# Nanobody design against a bacterial putative endonuclease

Target, a putative endonuclease from bacteria: MFYVYILKSEKDGNLYTGYTNNLKRRIEEHNSGKSTSTKLRKPFELIYYEAYKLREDATHREKMLKEHGRSLGGLKRRISKSLKS

Starting binder, a nanobody (VHH): EVQLVESGGGVVQPGGSLRLSCAASGFSVRDFVLYWYRQAAGIERELIASISINGKPGYVDSVKGRFTISRDNSENTMYLQMNSLRAEDTGLYYCAAQDEFVLDSDDDDDYAYWGQGTLVTVSS

Residues are numbered sequentially along each chain, not by an antibody scheme. All structures and binding changes here are computational predictions, not experimental observations.

The site centres on a target strand spanning G13 to T20, with the binder's CDR3 running alongside it. Binder F101 rests against target T17, L65, K66 and L72, while the acidic binder residues D104 and D106 face a basic patch formed by target R25 and R26. CDR1 and the framework cover target K11, D12, N14, L40 and R41.

Each variant is made from, and compared with, the baseline: the best design so far.

## 1. Y35->V, D99->I, S105->R

The predicted effect of these mutations is negative. In the baseline, binder Y35 hydrogen-bonds to target R41, D99 forms a salt bridge with target K66, and S105 touches target Y19. Valine and isoleucine cannot make those polar links, which may explain the loss, but the variant has no reliable placement to inspect.

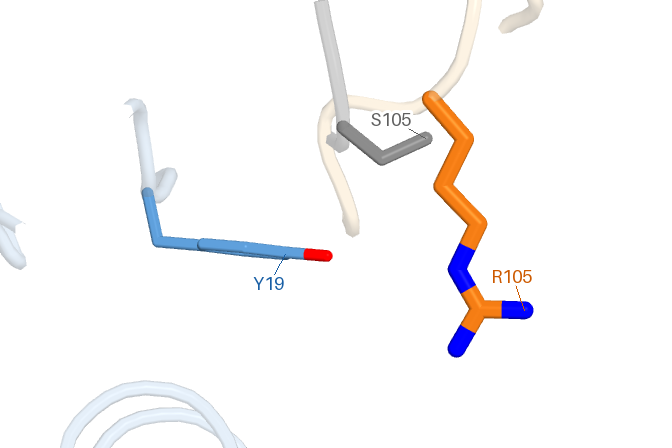
S105->R beside target Y19, with the old side chain in gray, the new one in orange and the target in blue. The close-ups each come from a single predicted structure, whose polar contacts are dashed; the description keeps to bonds found in a majority of the models.

## 2. Q98->E, D109->W

Predicted binding is weaker. Binder Q98 hydrogen-bonds to target R41 and the S37 backbone, whereas D109 only grazes target T36 and S37. Glutamate lacks glutamine's hydrogen-bond donor and tryptophan adds bulk. Either could matter, and the new geometry is uncertain.

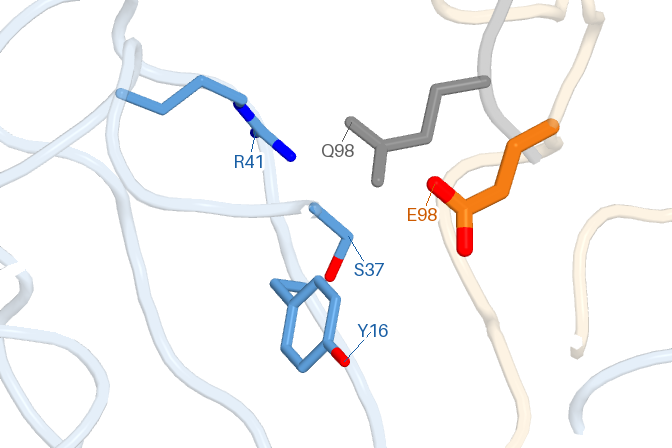
Q98->E with target Y16, S37 and R41.

## 3. E100->D, D104->A, D109->P

This variant is inferior by the score. Alanine removes the carboxylate that ties binder D104 to target Y5, Y16, H30 and R26. Aspartate shortens binder E100, which lies against target L15, and proline restricts the loop. Without a dependable pose, these possible costs remain inferences.

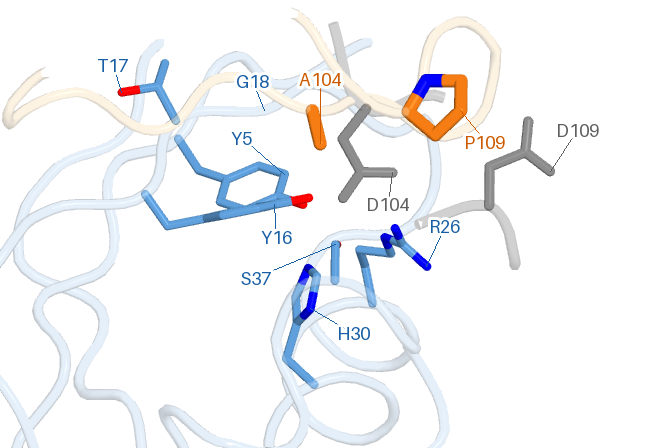
D104->A and D109->P near target Y5, Y16, R26, H30 and S37.

## 4. S52->N, D107->T

The pair is predicted to be advantageous and enters the baseline. Local contacts do not explain why: binder 52 still only brushes target N14, and the backbone of 107 still bonds to target R26. Elsewhere, binder V102 takes over backbone bonding to target T17 from E100, L103 reaches target K66, and Y111 gains a backbone bond to target S37.

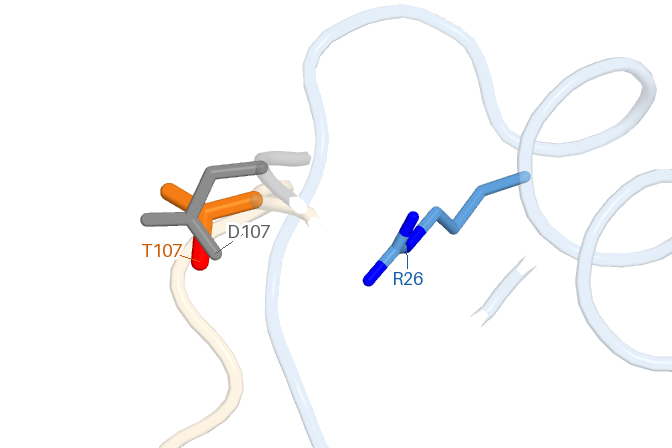
D107->T next to target R26.

## 5. D99->Y, F101->L, D106->A, Y111->H

Together these are predicted to be severely damaging, and the binder's position becomes unclear. The mutations remove the charges pairing binder D99 with target K66 and D106 with target R25 and R26. They also shrink the side chains facing target L65 and L72 (binder 101) and target S37 (binder 111). No single cause can be isolated.

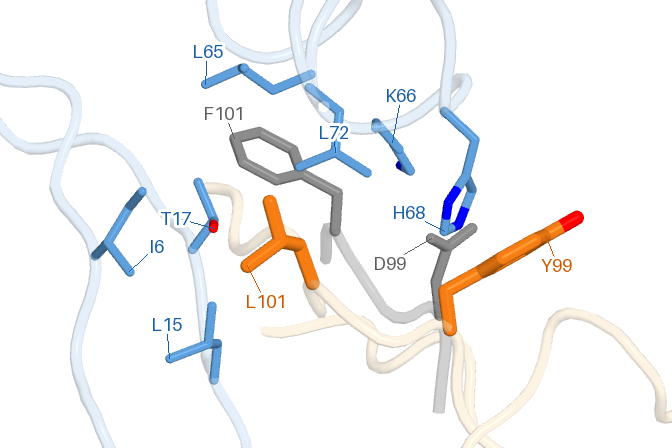
F101->L and D99->Y among target T17, L65, K66, H68 and L72.

## 6. D104->P

This single mutation makes predicted binding much weaker. Binder D104 has a salt bridge with target R26, a hydrogen bond to Y16 and a backbone pairing with Y19. Proline removes the carboxylate and constrains the backbone, a combination this CDR3 apparently accommodates poorly. No trustworthy pose emerges.

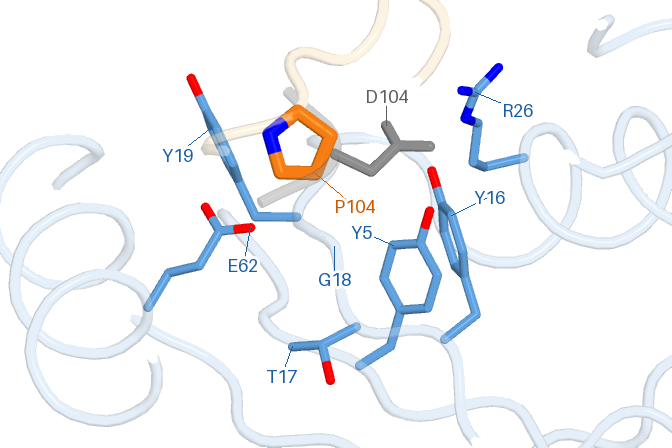
D104->P with target Y5, Y16, Y19 and R26.

## 7. Q98->E, L103->F, D104->P, Y111->K

The predicted effect is strongly negative. Baseline Q98 and Y111 both engage target S37, and binder L103 leans on target E62 and K66. Their replacements cannot be placed with confidence. Since D104->P alone does great harm on this baseline, the result says little about the other mutations.

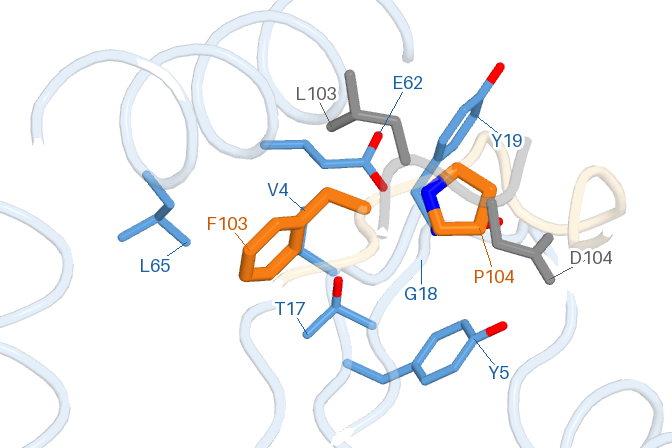
D104->P and L103->F, overlaid on the baseline pose, near target V4, T17, Y19, E62 and L65.

## 8. V102->Y, D110->N, Y111->N

These mutations are predicted to be tolerated, with about the same result as the baseline, and are not carried forward. Binder Y102 meets target K66 instead of Y16 and T17, while the asparagines largely let go of target T36 and S37. Binder E100 gains hydrogen bonds to target L15 and T17, which may offset those losses.

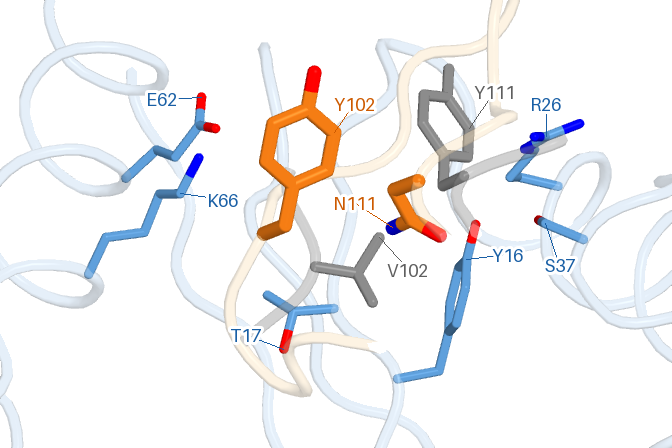
V102->Y and Y111->N with target Y16, T17, S37 and K66.

## 9. D108->R

The charge reversal is predicted to be damaging. Binder D108 hydrogen-bonds to both the side chain and the backbone of target T36. Arginine, a long donor, is probably a poor substitute for this short acceptor, although its own contacts are unresolved.

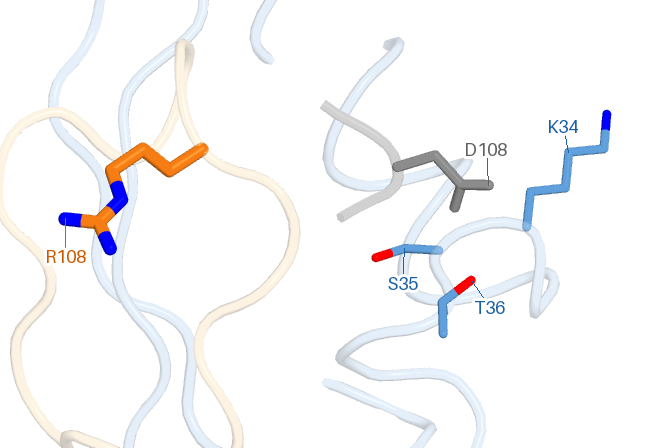
D108->R, overlaid on the baseline pose, beside target K34, S35 and T36.

## 10. S50->T, D108->P

By the score, this variant is far inferior. Binder S50 scarcely reaches target D12 and N14, so suspicion falls on the proline, which removes the side chain bonding to target T36 and stiffens the loop. The pose is uncertain, and a contribution from S50->T cannot be excluded.

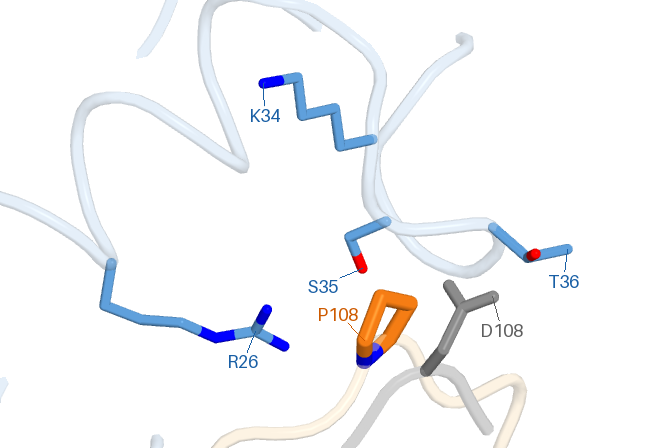
D108->P with target R26, K34, S35 and T36.

## 11. L103->F, D104->P

Predicted binding is much weaker, with no well-defined complex. Enlarging binder L103, which contacts target E62 and K66, does not rescue the proline on this baseline. Losing the links from binder D104 to target Y16 and R26 remains a plausible cost.

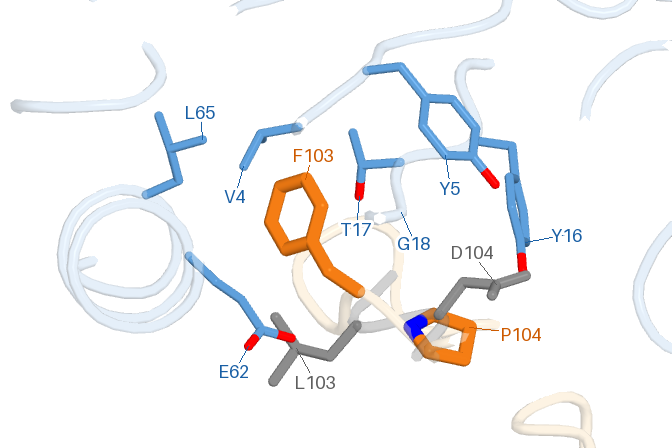
L103->F and D104->P near target V4, Y16, T17, E62 and L65.

## 12. V33->E, F101->K, D106->Q

This set has a large negative predicted effect. Lysine puts a charge where binder F101 meets the hydrophobic target residues L65 and L72, and glutamine cannot form salt bridges with target R25 and R26. Binder 33, next to target N14, also becomes charged. The modelled placement is too doubtful to distinguish these explanations.

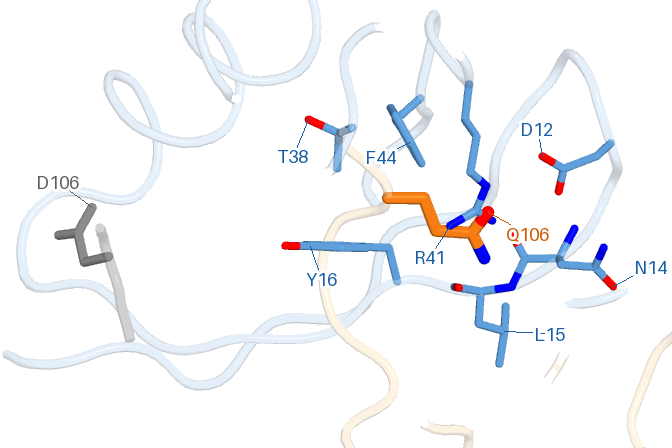
D106->Q, overlaid on the baseline pose, with target D12, N14, Y16 and R41.

## 13. V33->I, L103->F, D104->G

The combination is inferior by the score. Glycine gives up the side-chain bonds from binder D104 to target Y16 and R26. Larger side chains at binder 33 (by target N14) and 103 (by target E62 and K66) apparently do not compensate, and the binder finds no convincing position.

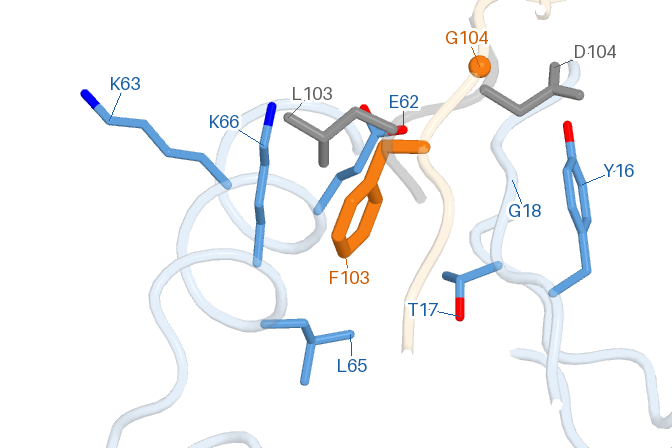
D104->G and L103->F with target Y16, T17, E62, L65 and K66.

## 14. D99->E, E100->S, F101->L, S105->R

These mutations are predicted to be highly damaging. Serine cannot keep the salt bridge from binder E100 to target K76, and leucine offers target L65 and L72 less surface than F101 does. The binder side chains facing target K66 and Y19 also lengthen. Which change matters most is unknown, as are the new contacts.

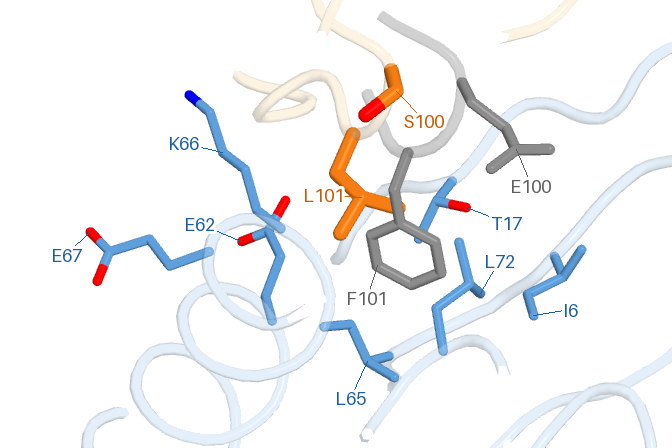
F101->L and E100->S near target I6, T17, L65, K66 and L72.

## 15. Q98->I, D106->W, Y111->R

Predicted binding is far weaker, and the pose is unreliable. Isoleucine cannot reproduce the hydrogen bonds from binder Q98 to target S37 and R41, and arginine replaces the ring resting on target S37. Tryptophan puts a bulky neutral group where binder D106 pairs with target R25 and R26, another likely cost.

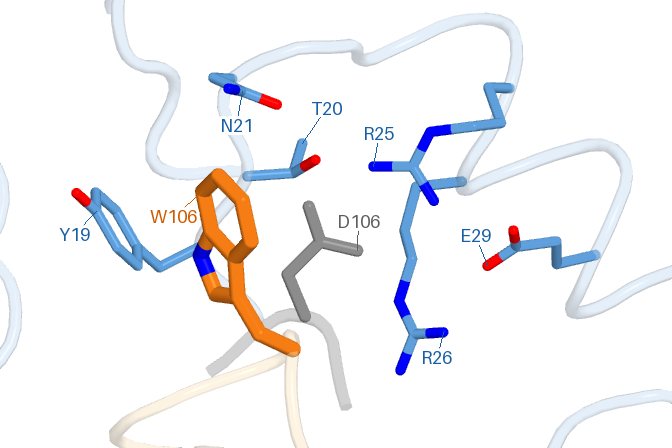
D106->W with target T20, R25, R26 and E29.

## 16. F101->W, L103->F, D104->G

The predicted effect is positive, and all three mutations join the baseline. Binder W101 keeps contact with target T17 and L72 and extends to I6, L15, H68, K76 and L83. Binder F103 adds target V4, T17 and L65, while G104 pairs with the target backbone at T17 and Y19. Binder D99 exchanges its salt bridge to target K66 for a hydrogen bond to H68.

Variant 13 shares F103 and G104 but has V33->I in place of F101->W. The comparison suggests, without quite isolating it, that tryptophan's broader hydrophobic contact makes the D104 side chain dispensable.

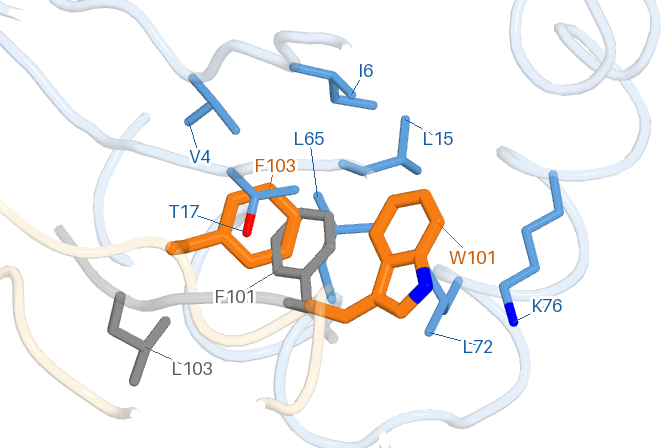
F101->W and L103->F among target V4, I6, L15, T17, L65, L72 and K76.

## 17. V33->I, N52->S, K56->V, G104->P

Predicted binding is much stronger, making this variant the baseline. The pose shifts, with binder I33 meeting target R41 instead of N14. The restored S52 touches target D12 and hydrogen-bonds to N14, and V56 settles against target K11 and D12, where lysine had no lasting contact. Binder Y35 moves to target S37, and Y37 to target T36.

Binder P104 keeps the backbone bond to target Y19, presumably through its carbonyl, since proline has no amide hydrogen. Unlike in variants 6, 7 and 11, it replaces glycine in a loop containing W101, so no carboxylate is lost. The gain belongs to the four mutations as a group.

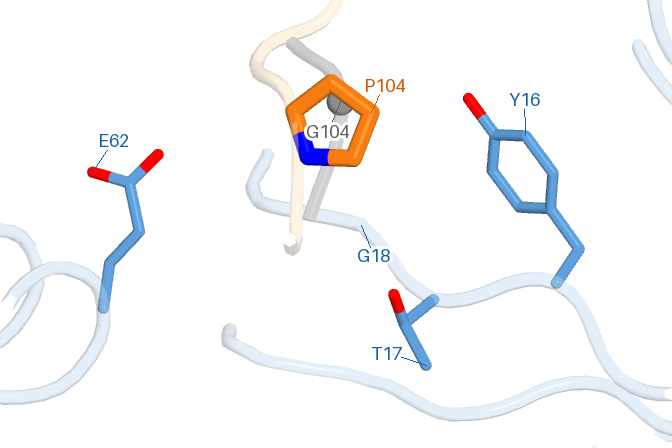
G104->P beside target Y16, T17, G18 and E62.

## 18. N54->E, D106->N

The pair is far inferior by the score. Binder N54 hydrogen-bonds to target D12 and N14, whereas E54 hardly reaches N14, perhaps repelled by the acidic D12. Binder N106 loses the hold that aspartate has on target T20, R25 and R26. Their similar size suggests that charge matters at 106, though either mutation could drive the loss.

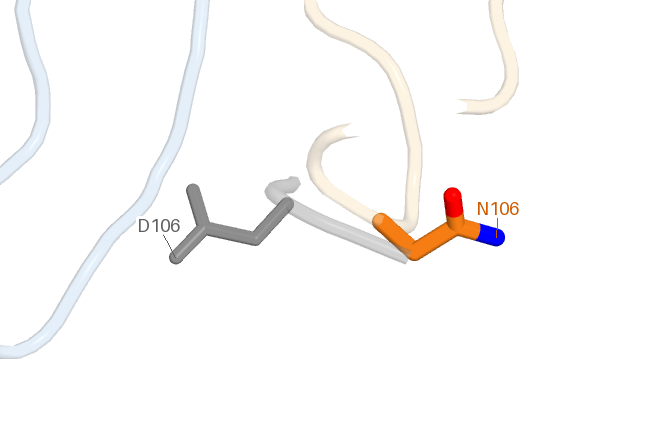
D106->N, with the old binder overlaid on the new pose and no target residue near enough to draw.

## 19. V102->A

The smaller side chain is predicted to be advantageous and is kept. Binder V102 only skims target T17 and K66, whereas A102 makes a backbone hydrogen bond to T17. Binder D106 also gains a backbone pairing with target Y19, although some packing on target G18 and R26 is lost. Removing the branched side chain may let the loop align better with the strand.

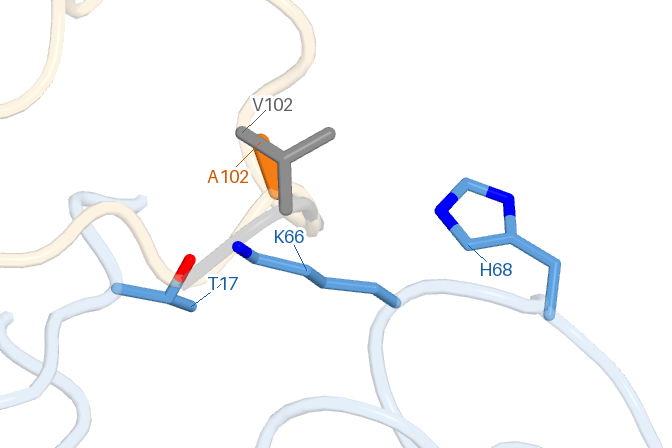
V102->A with target T17, K66 and H68.

## The final design

Variant 19 is the best overall: EVQLVESGGGVVQPGGSLRLSCAASGFSVRDFILYWYRQAAGIERELIASISINGVPGYVDSVKGRFTISRDNSENTMYLQMNSLRAEDTGLYYCAAQDEWAFPSDTDDDYAYWGQGTLVTVSS

It carries V33->I, K56->V, F101->W, V102->A, L103->F, D104->P and D107->T, with position 52 back at serine. It is far superior to the start by the score, and its interface is predicted with confidence.

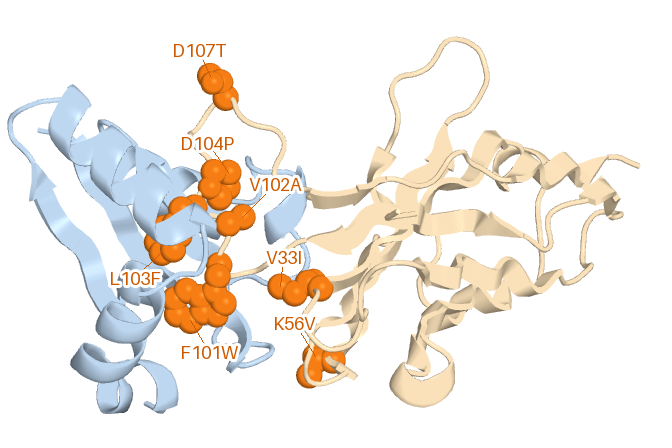
The final complex, with the target in pale blue, the binder in pale orange and side chains that differ from the start as orange spheres.

## What this target wants from a binder

The predictions favor a CDR3 that follows the target strand, with backbone hydrogen bonds from binder 100, 102 and 103 to target T17, and from 104 and 106 to target Y19. Large aromatics suit the adjoining hydrophobic surface: binder W101 covers target I6, L15, L72 and L83, and F103 covers target V4, I6 and L65. Between them, alanine is preferred to valine.

They also favor aspartate at binder 106, facing target T20, R25 and R26. Every variant replacing it fares much worse, though always alongside other mutations. In CDR2, the best design uses small polar S52 and N54 against target D12 and N14, with nonpolar V56 beside K11. Binder I33, Y35, Y37 and L47 supply aliphatic and aromatic packing along the target stretch from T36 to R41.

The predictions argue against neutralizing binder 106 and, with the same caveat about combined mutations, against leucine or lysine at 101 and glutamate at 54. Arginine, and probably proline, is best avoided at 108 while that position bonds to target T36. Position 104 depends on its neighbours: aspartate is favored in the loop containing F101, and glycine or proline appears in improved designs only once W101 and F103 are both present.